# Mutational analysis of a nanobody against a Bacteroidota Dabb family protein

Target, a Dabb family protein from Bacteroidota: MVIFNLPYQEGSVEARTFLEDGTRILTAIPVVRNFQAFKQVSKKNDFQYGFSMVFANQDDYDIYNQHPDHVAFVQERWLKEVTDFLEIDLNRHH

Starting nanobody (VHH), with both chains numbered sequentially: QVQLVETGGGLVQPGGSLRLSCTASGFIFSNSLMTWYRQAPGKQRELVAVILASLGISNYTDSVRGRFTISRDNTKNMVYLQMNSLKPEDTAVYYCNVRRLDSWGQGTQVTVSS

Here is the predicted structure of the unmutated complex.
């Protein structure tokens, strides 16, 4: 899961387009499961949005990280538009 | 407390090279977008280069692409900017930042002059 900020006004075309493009591009990567885009609503931090996804195991996460479509999304969109982020990676607790 | 300290600026002739360094503390460096900005006299501060510290994936403004290389050392919490083929228009104060900061340090002066 990643929470992040964009430089656009909330509800703008630019913000919506980023969320839609991220959803489309990242969901198409085969190892990505249950992709969701969110508004972050807690008052306890300053982040605006979130992307959530699930992987079967660590190997699939590593495939995702190195996948050409993920790398291109990071290089062409994430690095250009995201102002800050925090990644949170969780395993199920027994 | 976030702290970012830029070093490595100086006077160089056109076509020369410099390597800037940024020492970072007070945040999770490996999960950050580390950036170099520059500001020439009378101009707005502009983005030069950005790197995703975790994966080392980078991007550049068009005017420096192919000449500058951003890099990081996650074990030392450092970001670098290798500047090659320097031009007079690269003359500016260079700032390192993590994109969440509203405040700026003193930066490091780069002057490209014959």

All structures and effects described here are computational predictions, untested by experiment.

1. Variant L33F+L55G+S58R behaved in the model as a severely compromised binder and was discarded. In the parent sequence, L33 (CDR1) lay against target V82 and F85, L55 (CDR2) against target N65, and S58 (CDR2) made a backbone hydrogen bond to target Q75. The mutant could not be placed reliably, and no single mutation could be blamed.

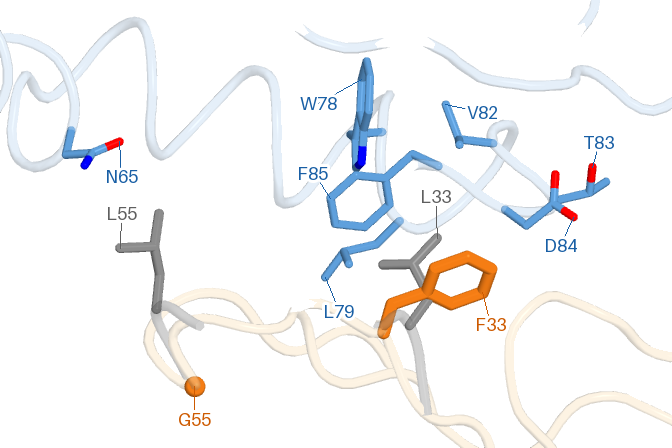
L33F and L55G on the parent pose near target N65, V82 and F85, with old side chains gray, new ones orange and target residues blue. In every panel, a dashed line is a polar contact in that particular model; the discussion ignores those that don't recur across predictions.

2. V50Y+S58Y+R100N, compared with the parent sequence, was predicted to reduce affinity sharply. V50 (CDR2) had contacted target L79, and R100 (CDR3) had formed a salt bridge with target D84. No dependable pose emerged. Neutral asparagine cannot preserve that ion pair, and two tyrosines may have crowded the interface.

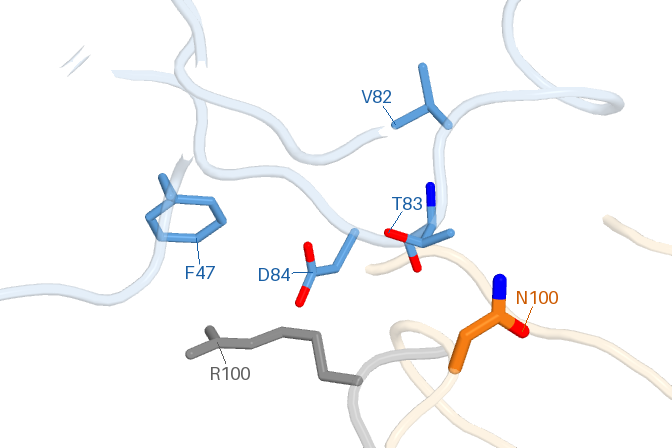
R100N on the parent pose near target T83 and D84.

3. The L52F variant, modelled with the target, was seemingly a much weaker binder. L52 (CDR2) had nestled against target V74 and F85, whereas the mutant's placement was uncertain. Phenylalanine is also hydrophobic, so the site appeared to select for shape as well.

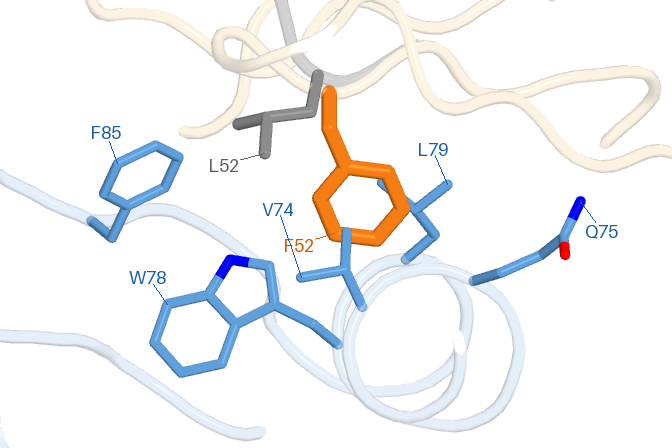
L52F on the parent pose near target V74, W78 and F85.

4. Variant V50P behaved as a badly impaired binder in the prediction, with no reliable pose. Proline lacks a backbone NH and may have distorted the strand that held V50 against target L79.

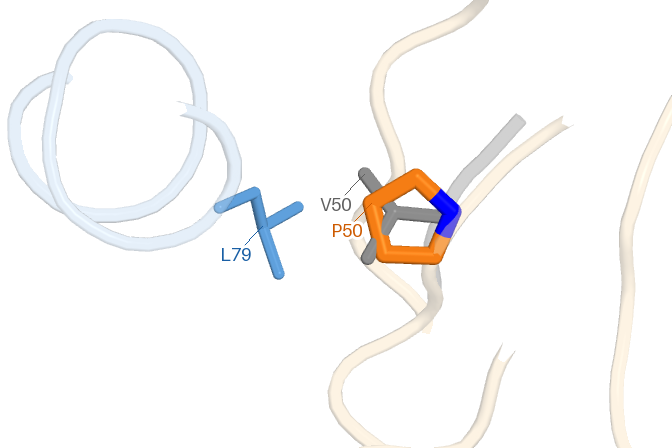
V50P beside target L79.

5. L101N was predicted to enhance affinity, and this mutant became the parent sequence. Neither residue at this CDR3 position touched the target persistently, so the contacts did not explain the gain. An indirect effect on the loop carrying binder R99 and R100 was possible.

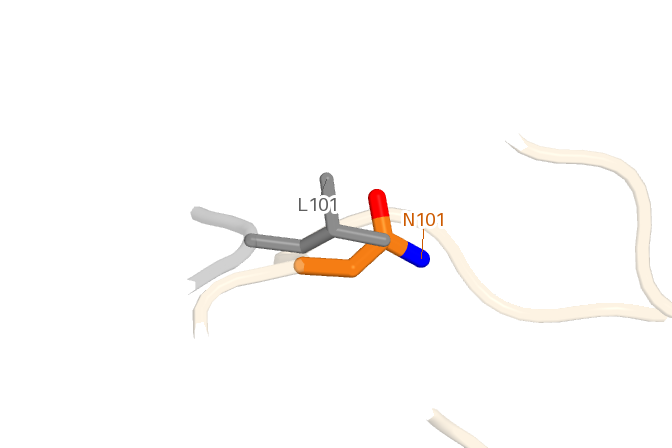
L101N, with no target residue close enough to be drawn.

6. The modelled I28T variant was seemingly a weaker binder and was not retained. This CDR1 position made no lasting target contact as isoleucine or threonine, leaving the decline unexplained.

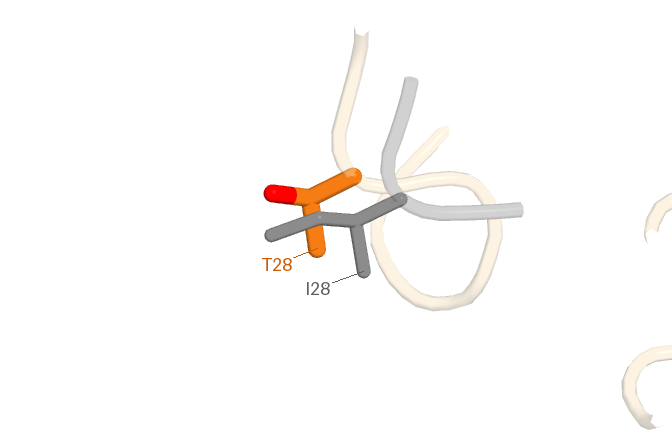
I28T, with no target residue near enough to show.

7. Variant L55S+R99Y behaved in the model as a greatly weakened binder. R99 (CDR3) had hydrogen-bonded to the backbone of target L79 and V82 while resting on target T83. Tyrosine cannot reproduce arginine's array of hydrogen-bond donors, and serine offers target N65 less surface than leucine. Either change might explain why no convincing complex was found.

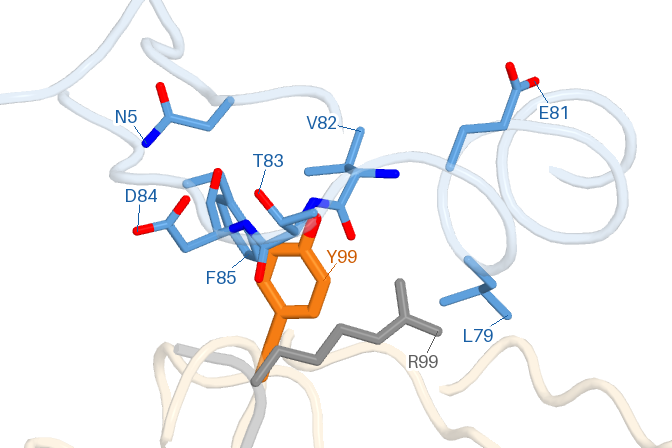
R99Y on the parent pose near target L79, V82 and T83.

8. S30G+L33I was predicted to enhance affinity, and both mutations were carried forward. L33 had by then contacted only target F85, whereas I33 reached both L79 and F85, and binder L52 regained its contact with target V74. Position 30 (CDR1) had no stable contact before or after. Isoleucine's branching plausibly suited this hydrophobic patch, although a contribution from glycine could not be excluded.

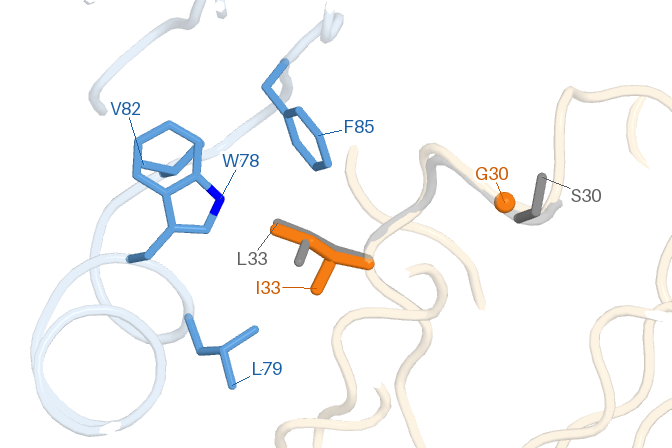
L33I and S30G with target W78, L79, V82 and F85.

9. The L52I+R100Y variant was seemingly a far weaker binder when modelled, and its pose was unresolved. It reshaped the side chain facing target V74 and F85 and removed the charge paired with target D84. The two costs could not be separated.

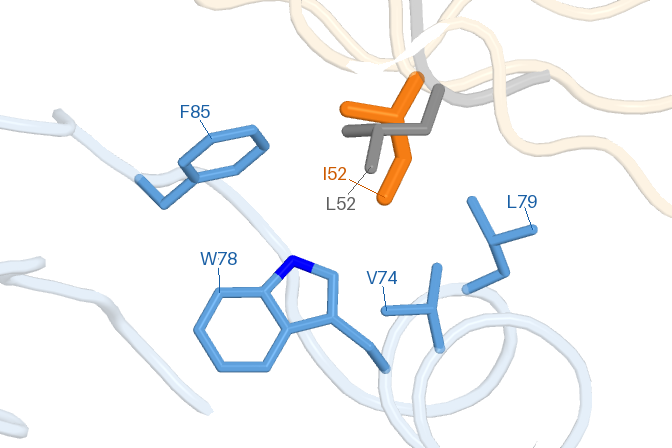
L52I near target V74, L79 and F85.

10. Variant N31K+L55R behaved as a severely compromised binder in the prediction. N31 (CDR1) had only grazed target F85, L86 and E87, while L55 had rested on target N65. The mutant had no trustworthy placement, perhaps because long, charged side chains were poorly accommodated at one or both sites.

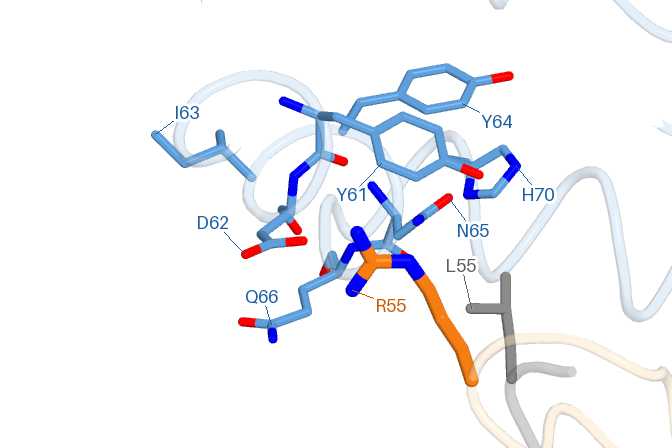
L55R on the parent pose near target Y64, N65 and H70.

11. I51K+I57V+R99L was predicted to reduce affinity greatly and gave no credible pose. In CDR2, I51 had brushed target L79, and I57 had covered target V71, V74 and Q75 on a helix. Valine offers less hydrophobic surface, lysine might disturb local packing, and leucine cannot make R99's side-chain hydrogen bonds. Any of these may have contributed.

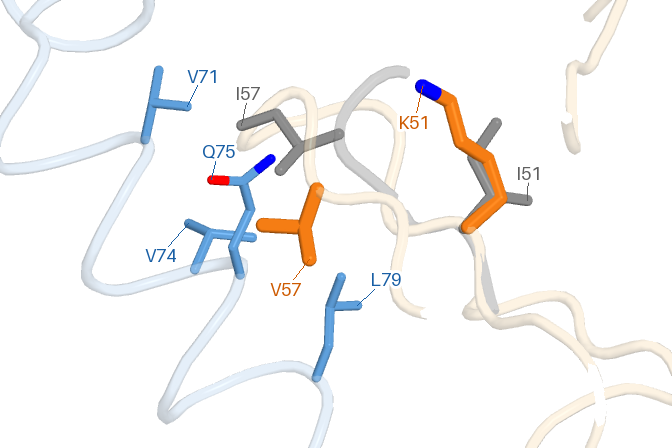
I57V and I51K on the parent pose near target V71, V74, Q75 and L79.

12. The S58M variant, modelled in the complex, was seemingly a weaker binder. The backbone hydrogen bond to target Q75 gave way to glancing contacts with target Q75 and L79, and binder L52 lost target V74. Because that bond used the main chain, the larger side chain probably acted by shifting CDR2.

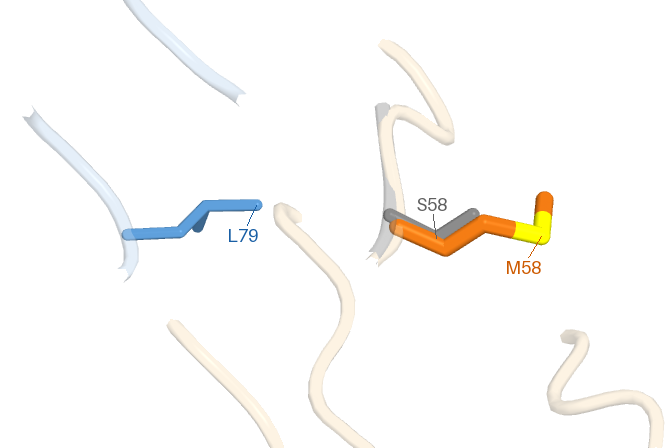
S58M beside target L79.

13. Variant N59V behaved in the model as a much poorer binder. N59 (CDR2) had hydrogen-bonded to the backbone of target Q75, whereas valine merely leaned against that residue. Binder L52 also lost target V74, suggesting that the asparagine amide helped to position the loop.

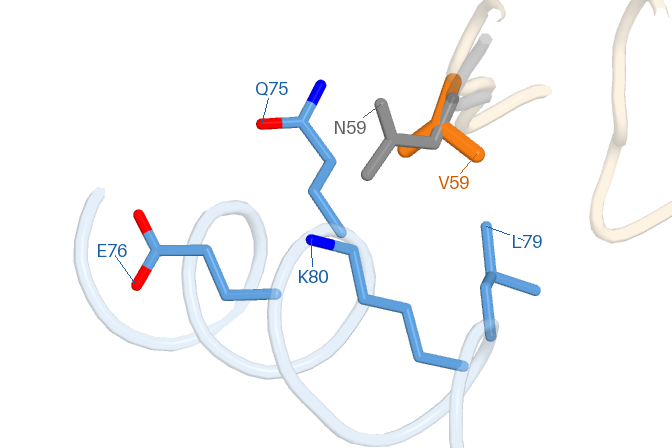
N59V near target Q75, E76, L79 and K80.

14. I28D+M34L+S58A was predicted to enhance affinity and was adopted as the parent sequence. A58 kept the backbone hydrogen bond to target Q75, so the serine hydroxyl appeared dispensable. CDR1 positions 28 and 34 made no sustained target contact in either form. The contacts did not account for the gain, which could be assigned only to the combination.

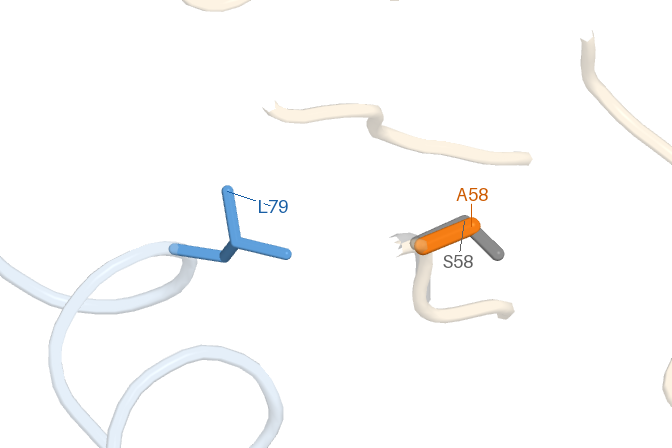
S58A beside target L79.

15. The modelled S32R+L52P+A58L variant was seemingly a much weaker binder, with no well-defined complex. S32 (CDR1) had only skimmed target F85. Proline replaced the leucine that met target V74 and F85, while leucine added bulk beside the backbone bond to target Q75. Both changes plausibly disturbed CDR2, though the arginine may also have mattered.

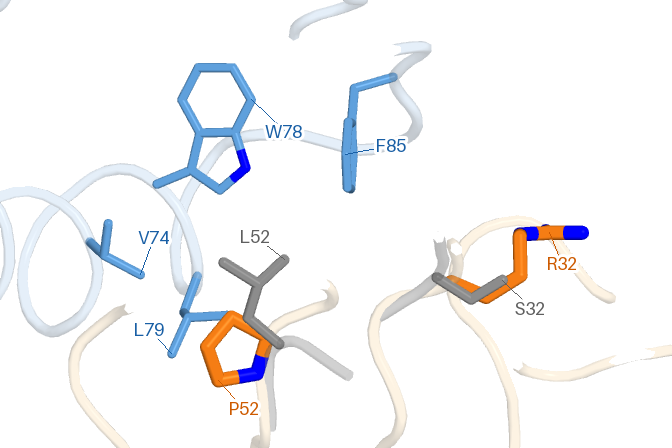
L52P and S32R on the parent pose near target V74, L79 and F85.

16. Variant D28T+F29L+L52D behaved as a heavily compromised binder in the prediction. D52 kept target F85 and hydrogen-bonded to target W78, but lost V74. Binder N31 gained contacts with target F85 and L86 and a hydrogen bond to the E87 backbone, while binder L55 left target N65. CDR1 positions 28 and 29 still lacked stable contacts. The new bonds may not have repaid the cost of placing a carboxylate among hydrophobic residues.

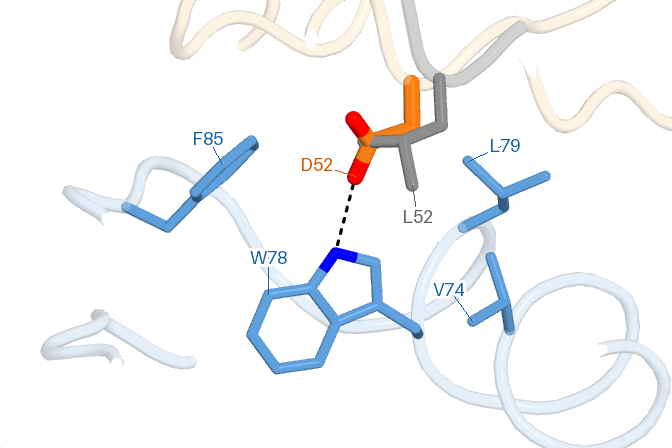
L52D near target V74, W78 and F85.

17. S32N+I33M was predicted to reduce affinity substantially. N32, like serine, only skirted target F85, while M33 retained target L79 and F85 and added V82. The contacts therefore did not explain the loss, although flexible methionine may have fitted less snugly than isoleucine.

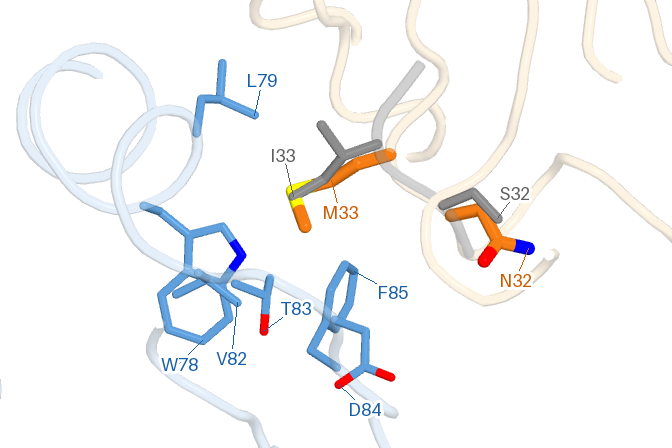
I33M and S32N near target L79, V82 and F85.

18. The L52I+N59D variant was seemingly a far weaker binder in the modelled complex. I52 kept target F85 but exchanged V74 for L79. D59 formed a salt bridge with target K80 in place of the hydrogen bond to the Q75 backbone. The ion pair apparently did not compensate for the interactions lost along the target helix.

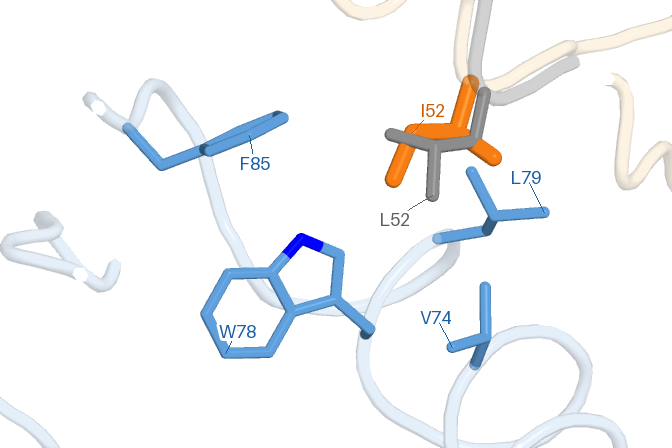
L52I near target V74, L79 and F85.

19. Variant N31W+L52V behaved in the model as a severely impaired binder and could not be positioned with confidence. Valine may have been too short to span target V74 and F85 as leucine had, and tryptophan added bulk where N31 had lightly touched target F85.

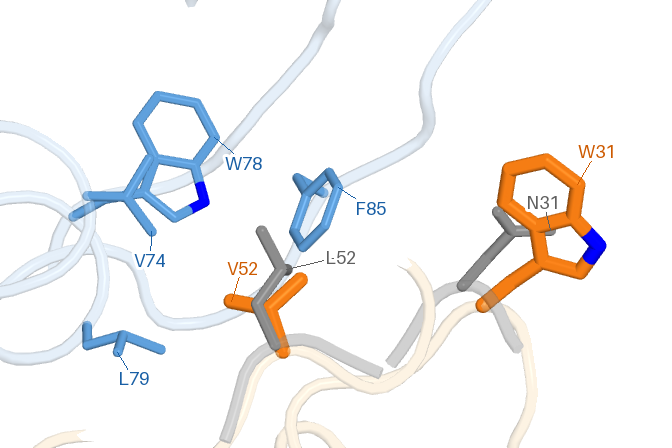
L52V and N31W near target V74, W78 and F85.

The best design was mutant 14, which carried I28D+S30G+L33I+M34L+S58A+L101N relative to the start. It was predicted to bind far better than the starting nanobody, with a confidently modelled interface.

Final sequence: QVQLVETGGGLVQPGGSLRLSCTASGFDFGNSILTWYRQAPGKQRELVAVILASLGIANYTDSVRGRFTISRDNTKNMVYLQMNSLKPEDTAVYYCNVRRNDSWGQGTQVTVSS

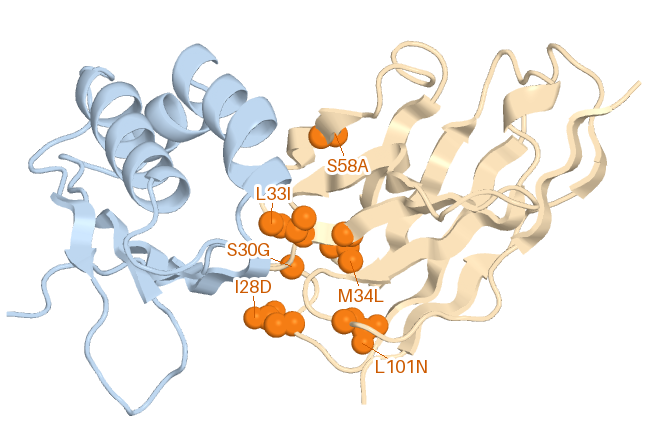
The final complex, with the target pale blue, the binder pale orange and side chains differing from the start as orange spheres.

Overall, the predictions favored aliphatic side chains over the target's hydrophobic patch: binder I33 on target L79 and F85, V50 on L79, L52 on V74 and F85, and I57 on V71, V74 and Q75, with binder L55 reaching target N65. Every mutant lacking L52 fared much worse, although only L52F isolated that position. At target Q75, the predictions favored a small residue at binder position 58 and asparagine at 59, each forming a hydrogen bond. They also favored retaining binder R99, for the backbone of target L79 and V82, and R100, for target T83 and D84, though both were changed only in combinations.

The models disfavored proline at binder position 50, aromatic bulk at 52, long side chains at 58 and replacement of the amide at 59. New contacts or salt bridges did not ensure a predicted gain, whereas a change away from the interface, L101N, produced one.